# A nanobody interface on desulfoferrodoxin

A leucine set in a loop between an asparagine and a histidine marked the site on desulfoferrodoxin where this nanobody (VHH) was modelled. The target came from the Terrabacteria group, and its sequence may represent a single domain. All structures and binding outcomes here were computed, and none was measured.

Target sequence: MKFYICNHCGNIIAYVKSSGVPVVCCGEKMQELVPNTTDAAVEKHVPVIQIDGAKVTVTVGSAEHPMIPEHYIQWIALATRQGNQRKELEAGQKPQAEFMLCEGDEVEAAYAYCNLHGLWKAEP

Starting nanobody: QVQLQESGGGLVQAGGSLRLSCAASGNISGISHVGWYRQAPGKEREFVAGILFVKIDYADSVKGRFTISRDNAKNTVYLQMNSLKPEDTAVYYCAAIKVQYGTIYWGQGTQVTVSS

The two are predicted to dock like this:
Amino acid sequence: MKFYICNHCGNIIAYVKSSGVPVVCCGEKMQELVPNTTDAAVEKHVPVIQIDGAKVTVTVGSAEHPMIPEHYIQWIALATRQGNQRKELEAGQKPQAEFMLCEGDEVEAAYAYCNLHGLWKAEP
Amino acid sequence: QVQLQESGGGLVQAGGSLRLSCAASGNISGISHVGWYRQAPGKEREFVAGILFVKIDYADSVKGRFTISRDNAKNTVYLQMNSLKPEDTAVYYCAAIKVQYGTIYWGQGTQVTVSS
């Protein structure tokens, strides 16, 4: 699963279907959010995936990430074999999201987006 | 690499004003956020003000007293600090962020001292 950002306005997209033609935002091609590329504290950013039957809990991270307006996890996405889900968070909330899997589905990756430190990814 | 150079710090009496400047140079393409943090002796570095994409944000403690602005032609960010208080005494750091890569660049800091 890939995400793209405009560095001018902060719009973030993921393609439902990609044709290979770039999306332009604010006069420039949108840029791929590259996961796990920063020297920021890994223990606060890499998602922790907990699977209990059909329930998947994603917490960011093994040491809890700040959730203040200037520095917080804005959303968590779950990529699975059958599709994907995304949950938005607000400052002041726990940096965590819960997801339910359909029968026969499997977790492939979890993603978390920090408004300062970019995209982070973990695999089960 | 991005290089950040702060200037404009100094000693000022309570109620006074200072204007900080931060000039950015190097590979500045792709900077998404610019801002100011501060660190008082014995305390952790804290957010003061930032321009995050197109949104301006301030720490509660400085709202109404501090104004962040930028001049894109000069690649310079400013912090206008009015109605200064002794608790504003700190080293002020300029920061630039490429959120696409999660990279933060820091300046060396400039001292602001507010005397009563």

Numbering ran sequentially along each chain, without an antibody scheme. Each round made substitutions in the incumbent, the best nanobody so far, and was judged against it.

At the start, the binder's CDR2 rested Phe53 on target Ile5 and the stretch from Asn7 to Gly10. CDR3 set Ile97 and Val99 against the target's loop leucine, Leu116, while framework Phe47 lay on target Glu70.

## CDR3 at target Gln31 and His117

Round 1, p.Gln100Ala, was predicted to strengthen binding greatly. The CDR3 glutamine had hydrogen-bonded to target Asn7 and the Glu32 backbone, and had leaned on target Gln31. Alanine kept only the Gln31 contact, but neighbouring binder Tyr101 now lay against that residue and hydrogen-bonded to it. The smaller side chain may have let the loop settle better, at less cost in desolvating polar groups. Ala100 was carried forward.

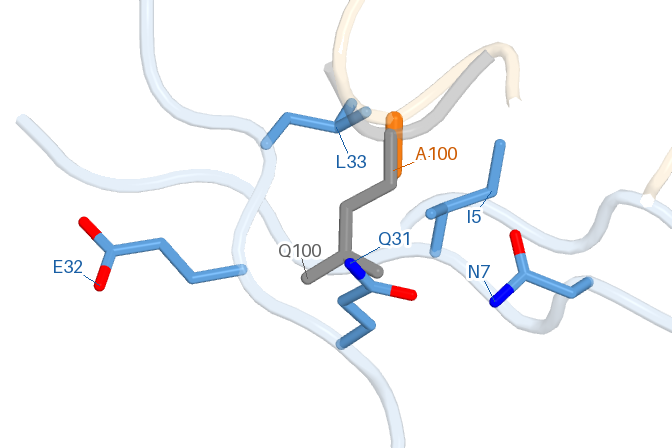
The p.Gln100Ala site, with the old side chain in gray, the new one in orange, and target residues including Asn7, Gln31 and Glu32 in blue. Here and below, any dashes link polar atoms that lie close in one sampled model; some don't hold up in repeat predictions, and the text doesn't count them.

In round 2, p.Ile104Asp was expected to enhance affinity. This CDR3 position traded nonpolar contact with target His117 for a hydrogen bond, plausibly a better match for a polar imidazole ring. Elsewhere, binder Leu52 came to rest on target Asn115 and Leu116, and binder His33 exchanged its bond to the Asn115 backbone for contact with Leu116. Asp104 joined the incumbent.

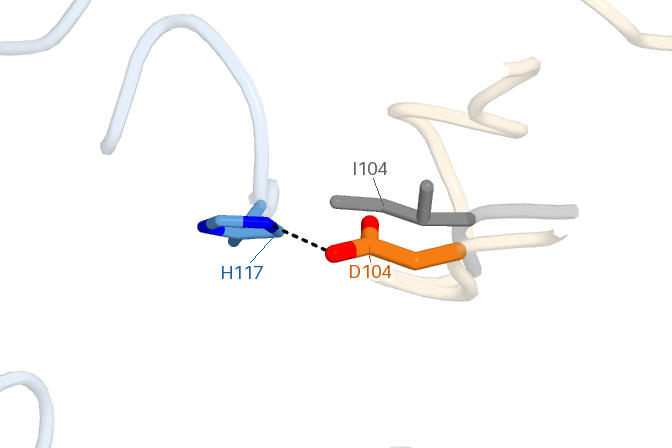
The p.Ile104Asp substitution beside target His117.

## CDR1, CDR2 and the CDR3 glycine

Round 3 combined p.Ile31Gln + p.Phe53Val and was far less likely to bind, by the model. In CDR1, Ile31 had only grazed target Asn7, whereas binder Phe53 had covered target Ile5, Asn7, His8, Cys9 and Gly10. The variant could not be placed reliably on the target. Loss of the ring was the likelier cause, although the two substitutions were not separated.

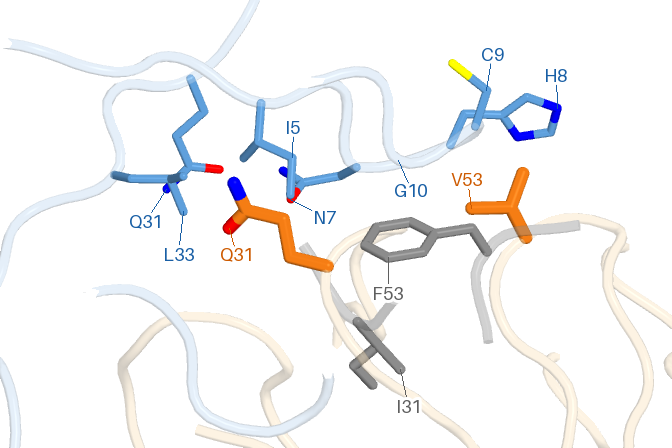
The p.Ile31Gln + p.Phe53Val variant laid onto the earlier design's pose, near target Ile5 and Asn7 to Gly10.

With p.Gly102His, round 4 was expected to give a much weaker binder. The CDR3 glycine had brushed target Thr37, Thr38 and His117. Histidine pressed against target Pro35, Thr37, Thr38 and Trp120, and hydrogen-bonded to Thr37 and the Leu119 backbone. Despite these and other gains, binder Leu52 left target Asn115 and Leu116, and the incumbent's main-chain hydrogen bond between binder Val99 and target Gly118 disappeared. Making room for a side chain probably displaced more useful contacts.

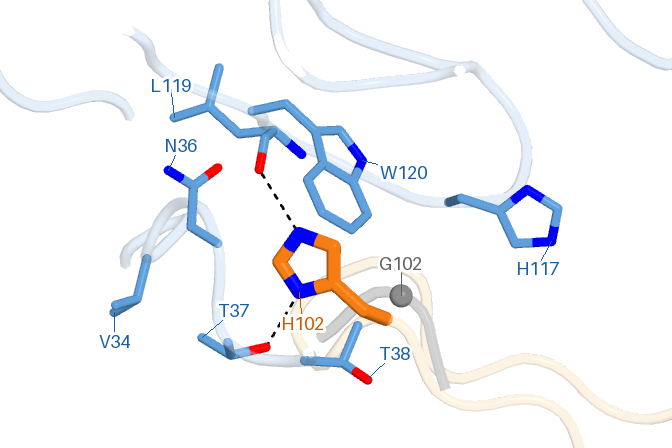
The p.Gly102His substitution among target Thr37, Thr38, His117, Leu119 and Trp120.

Round 5, p.Ser32Asn + p.Phe53Ile, was predicted to weaken binding sharply. Binder Ser32 in CDR1 had made only marginal contact with target Asn7, while Phe53 had spread across that target loop. No dependable arrangement of the complex emerged. Branched isoleucine may have been a poor substitute for a flat ring, but this pair alone could not establish that.

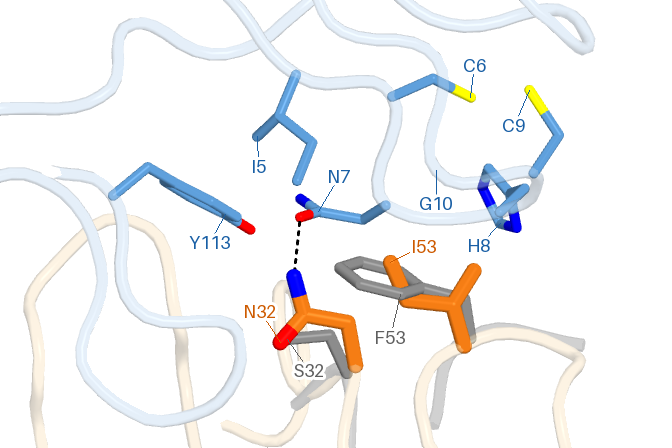
The p.Ser32Asn + p.Phe53Ile substitutions with target Ile5 to Gly10 and Tyr113.

Round 6 made p.Ser32Asn alone, and predicted affinity was essentially unchanged. Asparagine hydrogen-bonded to both the side chain and the backbone of target Asn7, while binder Ala100 lost touch with target Gln31. The new bonds may merely have replaced bonds to water. The result pointed to p.Phe53Ile as the main liability in round 5, and the incumbent kept Ser32.

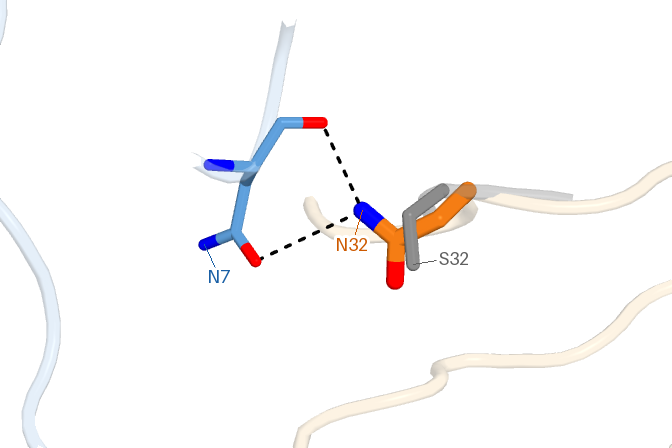
The p.Ser32Asn substitution next to target Asn7.

## Target Gln31 and the Asn7 loop

After p.Tyr101Thr in round 7, the design was about as likely to bind as the incumbent, by the model. Threonine gave up the tyrosine's packing and hydrogen bond with target Gln31 but preserved the bond from its own backbone to target Thr37. The side-chain contacts of this CDR3 position therefore seemed dispensable, which cautioned against crediting them for round 1. Tyr101 stayed.

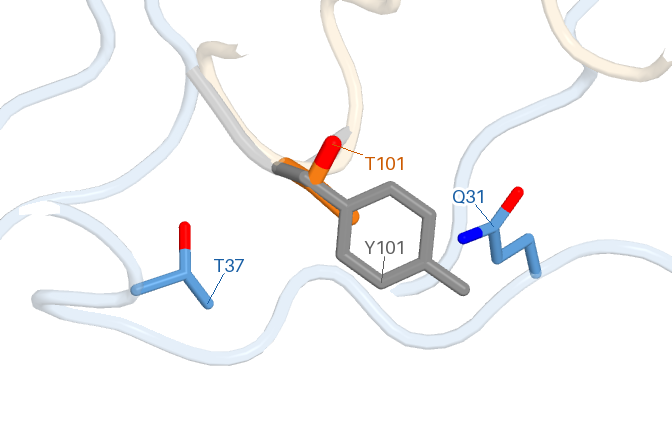
The p.Tyr101Thr substitution with target Gln31 and Thr37.

Round 8, p.Phe53Tyr, was predicted to leave binding much as it was. The CDR2 ring still covered target Asn7 through Gly10, losing Ile5 but adding a hydrogen bond to target Tyr113. Keeping an aromatic face apparently sufficed, and the hydroxyl brought no net benefit. Phe53 was retained.

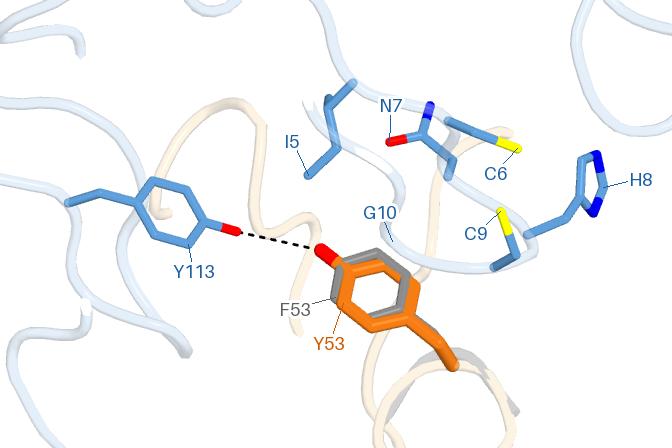
The p.Phe53Tyr substitution with target Ile5 to Gly10 and Tyr113.

In round 9, p.Val54Pro was expected to reduce affinity severely. Binder Val54 had only skimmed target His8 and Cys9, yet the variant had no reliable placement. So slight a contact could hardly explain the result. Proline removes a backbone NH and restricts the chain, so it may have distorted CDR2 right beside Phe53.

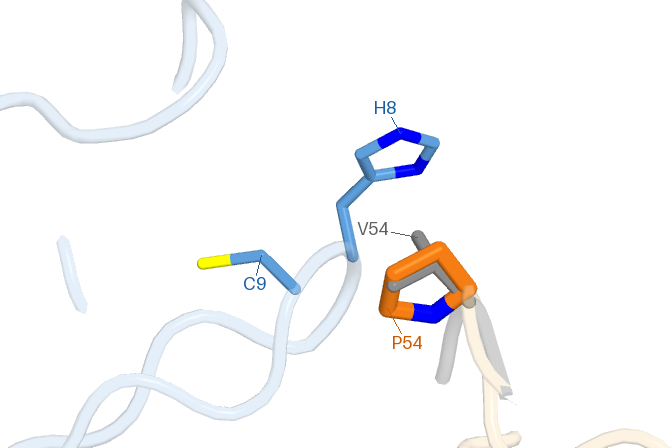
The p.Val54Pro variant superimposed on the earlier design's pose, by target His8 and Cys9.

## Around target Leu116

Round 10 introduced p.His33Tyr and was more likely to bind, by the model. Both the old and new CDR1 side chains lay against target Leu116. Binder Val99 lost contact with target Tyr113, as did binder Ala100 with target Gln31, so the contacts did not explain the gain. The larger ring might simply have covered the leucine better. Tyr33 was carried forward.

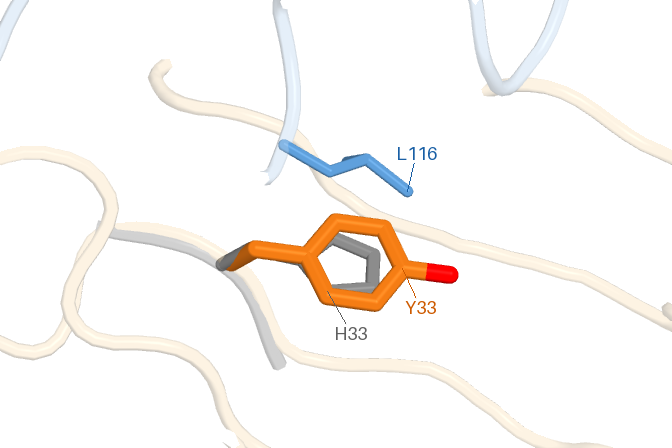
The p.His33Tyr substitution at target Leu116.

The round 11 pair, p.Ile97Asn + p.Gly102Tyr, was predicted to weaken binding greatly. In CDR3, Asn97 replaced hydrophobic packing on target Leu116 with a hydrogen bond to its backbone, and Tyr102 reached target His117 and Trp120. Binder Val99 and Ala100 gained packing, but the main-chain bond to target Gly118 was lost, as in round 4. Either uncovering the leucine or crowding the glycine position could have been responsible.

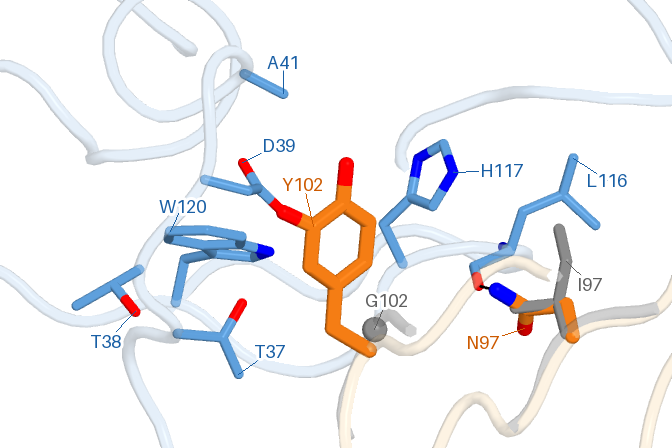
The p.Ile97Asn + p.Gly102Tyr substitutions near target Thr37, Thr38, Leu116, His117 and Trp120.

## The CDR2 and CDR3 faces

Round 12, p.Phe53Ser, was expected to yield a far weaker binder. With the ring removed from target Ile5 and Asn7 through Gly10, no trustworthy bound structure was found. A small polar side chain presumably could not supply the broad surface that phenylalanine and tyrosine had offered.

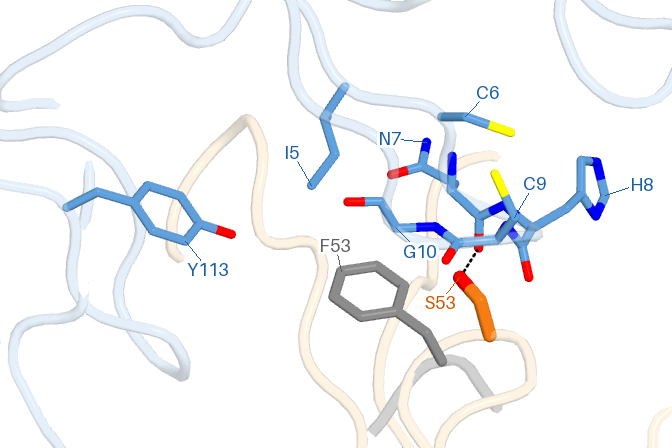
The p.Phe53Ser substitution with target Ile5 to Gly10 and Tyr113.

In round 13, p.Asp57Ile + p.Tyr101Trp was predicted to strengthen binding. Binder Asp57 in CDR2 had lightly touched target Pro69, and in the starting design had sat near the like-charged target Glu70. Isoleucine removed that charge and nestled against Glu70. Binder Trp101 kept the packing on target Gln31 and its backbone bond to target Thr37, but lost the hydrogen bond to Gln31. Charge removal and added nonpolar surface were both plausible reasons, and neither substitution was tested alone. Both entered the incumbent.

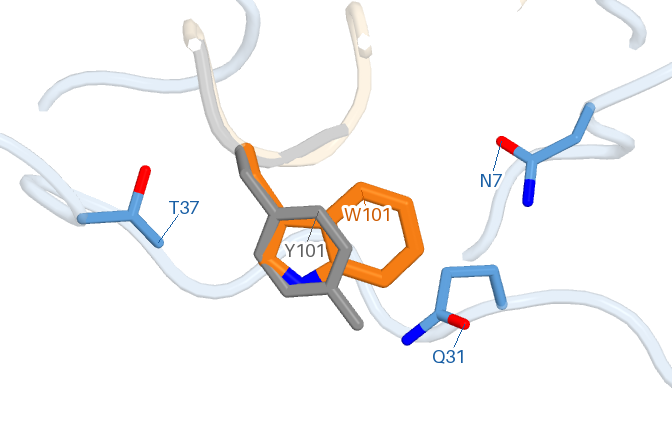
The p.Tyr101Trp substitution with target Asn7, Gln31 and Thr37.

Round 14 made p.Ile97Ser, leaving the nanobody much less likely to bind, by the model. The CDR3 isoleucine had rested on target Leu116, and the serine variant could not be positioned with confidence. This suggested a need for hydrophobic bulk there, consistent with the asparagine variant in round 11.

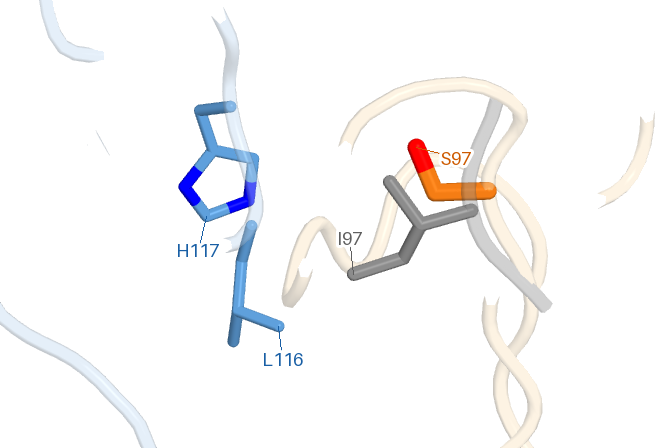
The p.Ile97Ser variant laid over the earlier design's pose, with target Leu116 and His117.

For round 15, p.Val54Tyr + p.Val99Tyr was expected to reduce affinity steeply. Binder Tyr54 made fuller contact with target Cys9 than valine had. Binder Tyr99 lay on target Ile5, giving up both target Leu116 and the main-chain bond to Gly118, and binder Trp101 lost its backbone bond to target Thr37. The losses suggested that bulk at position 99 had shifted CDR3, although a contribution from Tyr54 could not be excluded.

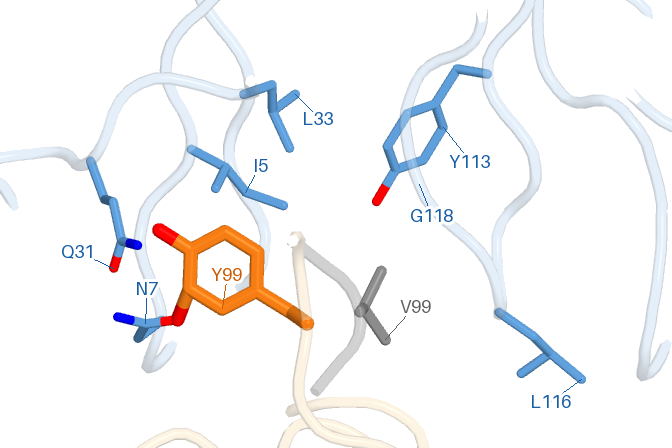
The p.Val99Tyr substitution among target residues including Ile5, Tyr113, Leu116 and Gly118.

Round 16, p.Phe53Leu, was predicted to weaken binding by a wide margin. Leucine still touched target Asn7 through Gly10 but missed Ile5. Binder Val99 regained target Tyr113 while losing its bond to Gly118. Because Tyr53 had also missed Ile5 without penalty, the absent aromatic ring was a better explanation than that single contact. The incumbent stood.

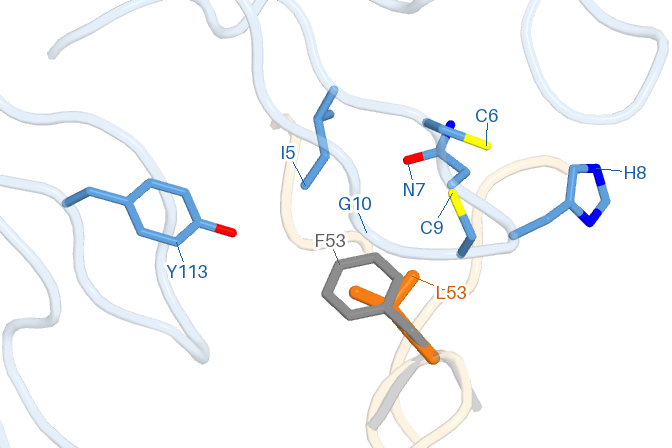
The p.Phe53Leu substitution with target Ile5 to Gly10 and Tyr113.

## The whole interface

The best design came from round 13 and carried p.His33Tyr + p.Asp57Ile + p.Gln100Ala + p.Tyr101Trp + p.Ile104Asp. It was expected to be a much stronger binder than the starting nanobody, and its interface was predicted with confidence.

Final nanobody: QVQLQESGGGLVQAGGSLRLSCAASGNISGISYVGWYRQAPGKEREFVAGILFVKIIYADSVKGRFTISRDNAKNTVYLQMNSLKPEDTAVYYCAAIKVAWGTDYWGQGTQVTVSS

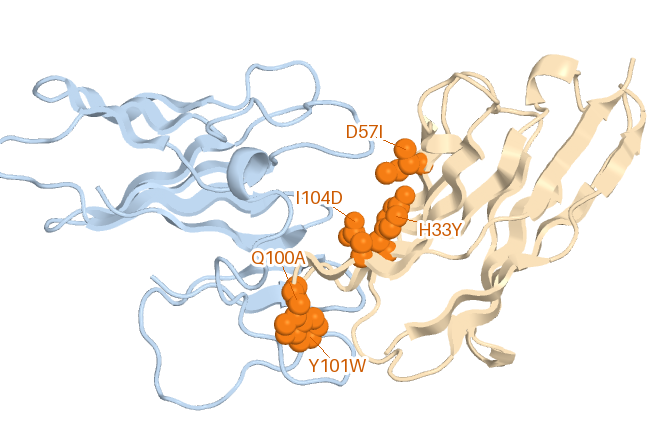
The final complex, with the target in pale blue, the binder in pale orange, and side chains that differ from the start as orange spheres.

The predictions favored two main packing areas. The target's Asn7 loop called for an aromatic ring at binder position 53, either phenylalanine or tyrosine. Target Leu116 was enclosed by binder Tyr33, Leu52, Ile97 and Val99, with tyrosine preferred over histidine at 33 and hydrophobic bulk favored at 97.

Around these, the predictions favored a small alanine at binder position 100, glycine at 102, and an aspartate at 104 to hydrogen-bond with target His117. Binder Ile57, beside target Glu70, and Trp101, on target Gln31, were supported only as a pair.

They disfavored non-aromatic residues at binder position 53, proline at 54, small polar residues at 97, and bulky ones at 102 and possibly 99. Extra hydrogen bonds from positions 32 and 53 brought no predicted gain. Every variant modelled as losing the main-chain bond from binder position 99 to target Gly118 was expected to bind far more weakly, so the predictions favored keeping that CDR3 backbone in place over adding contacts around it.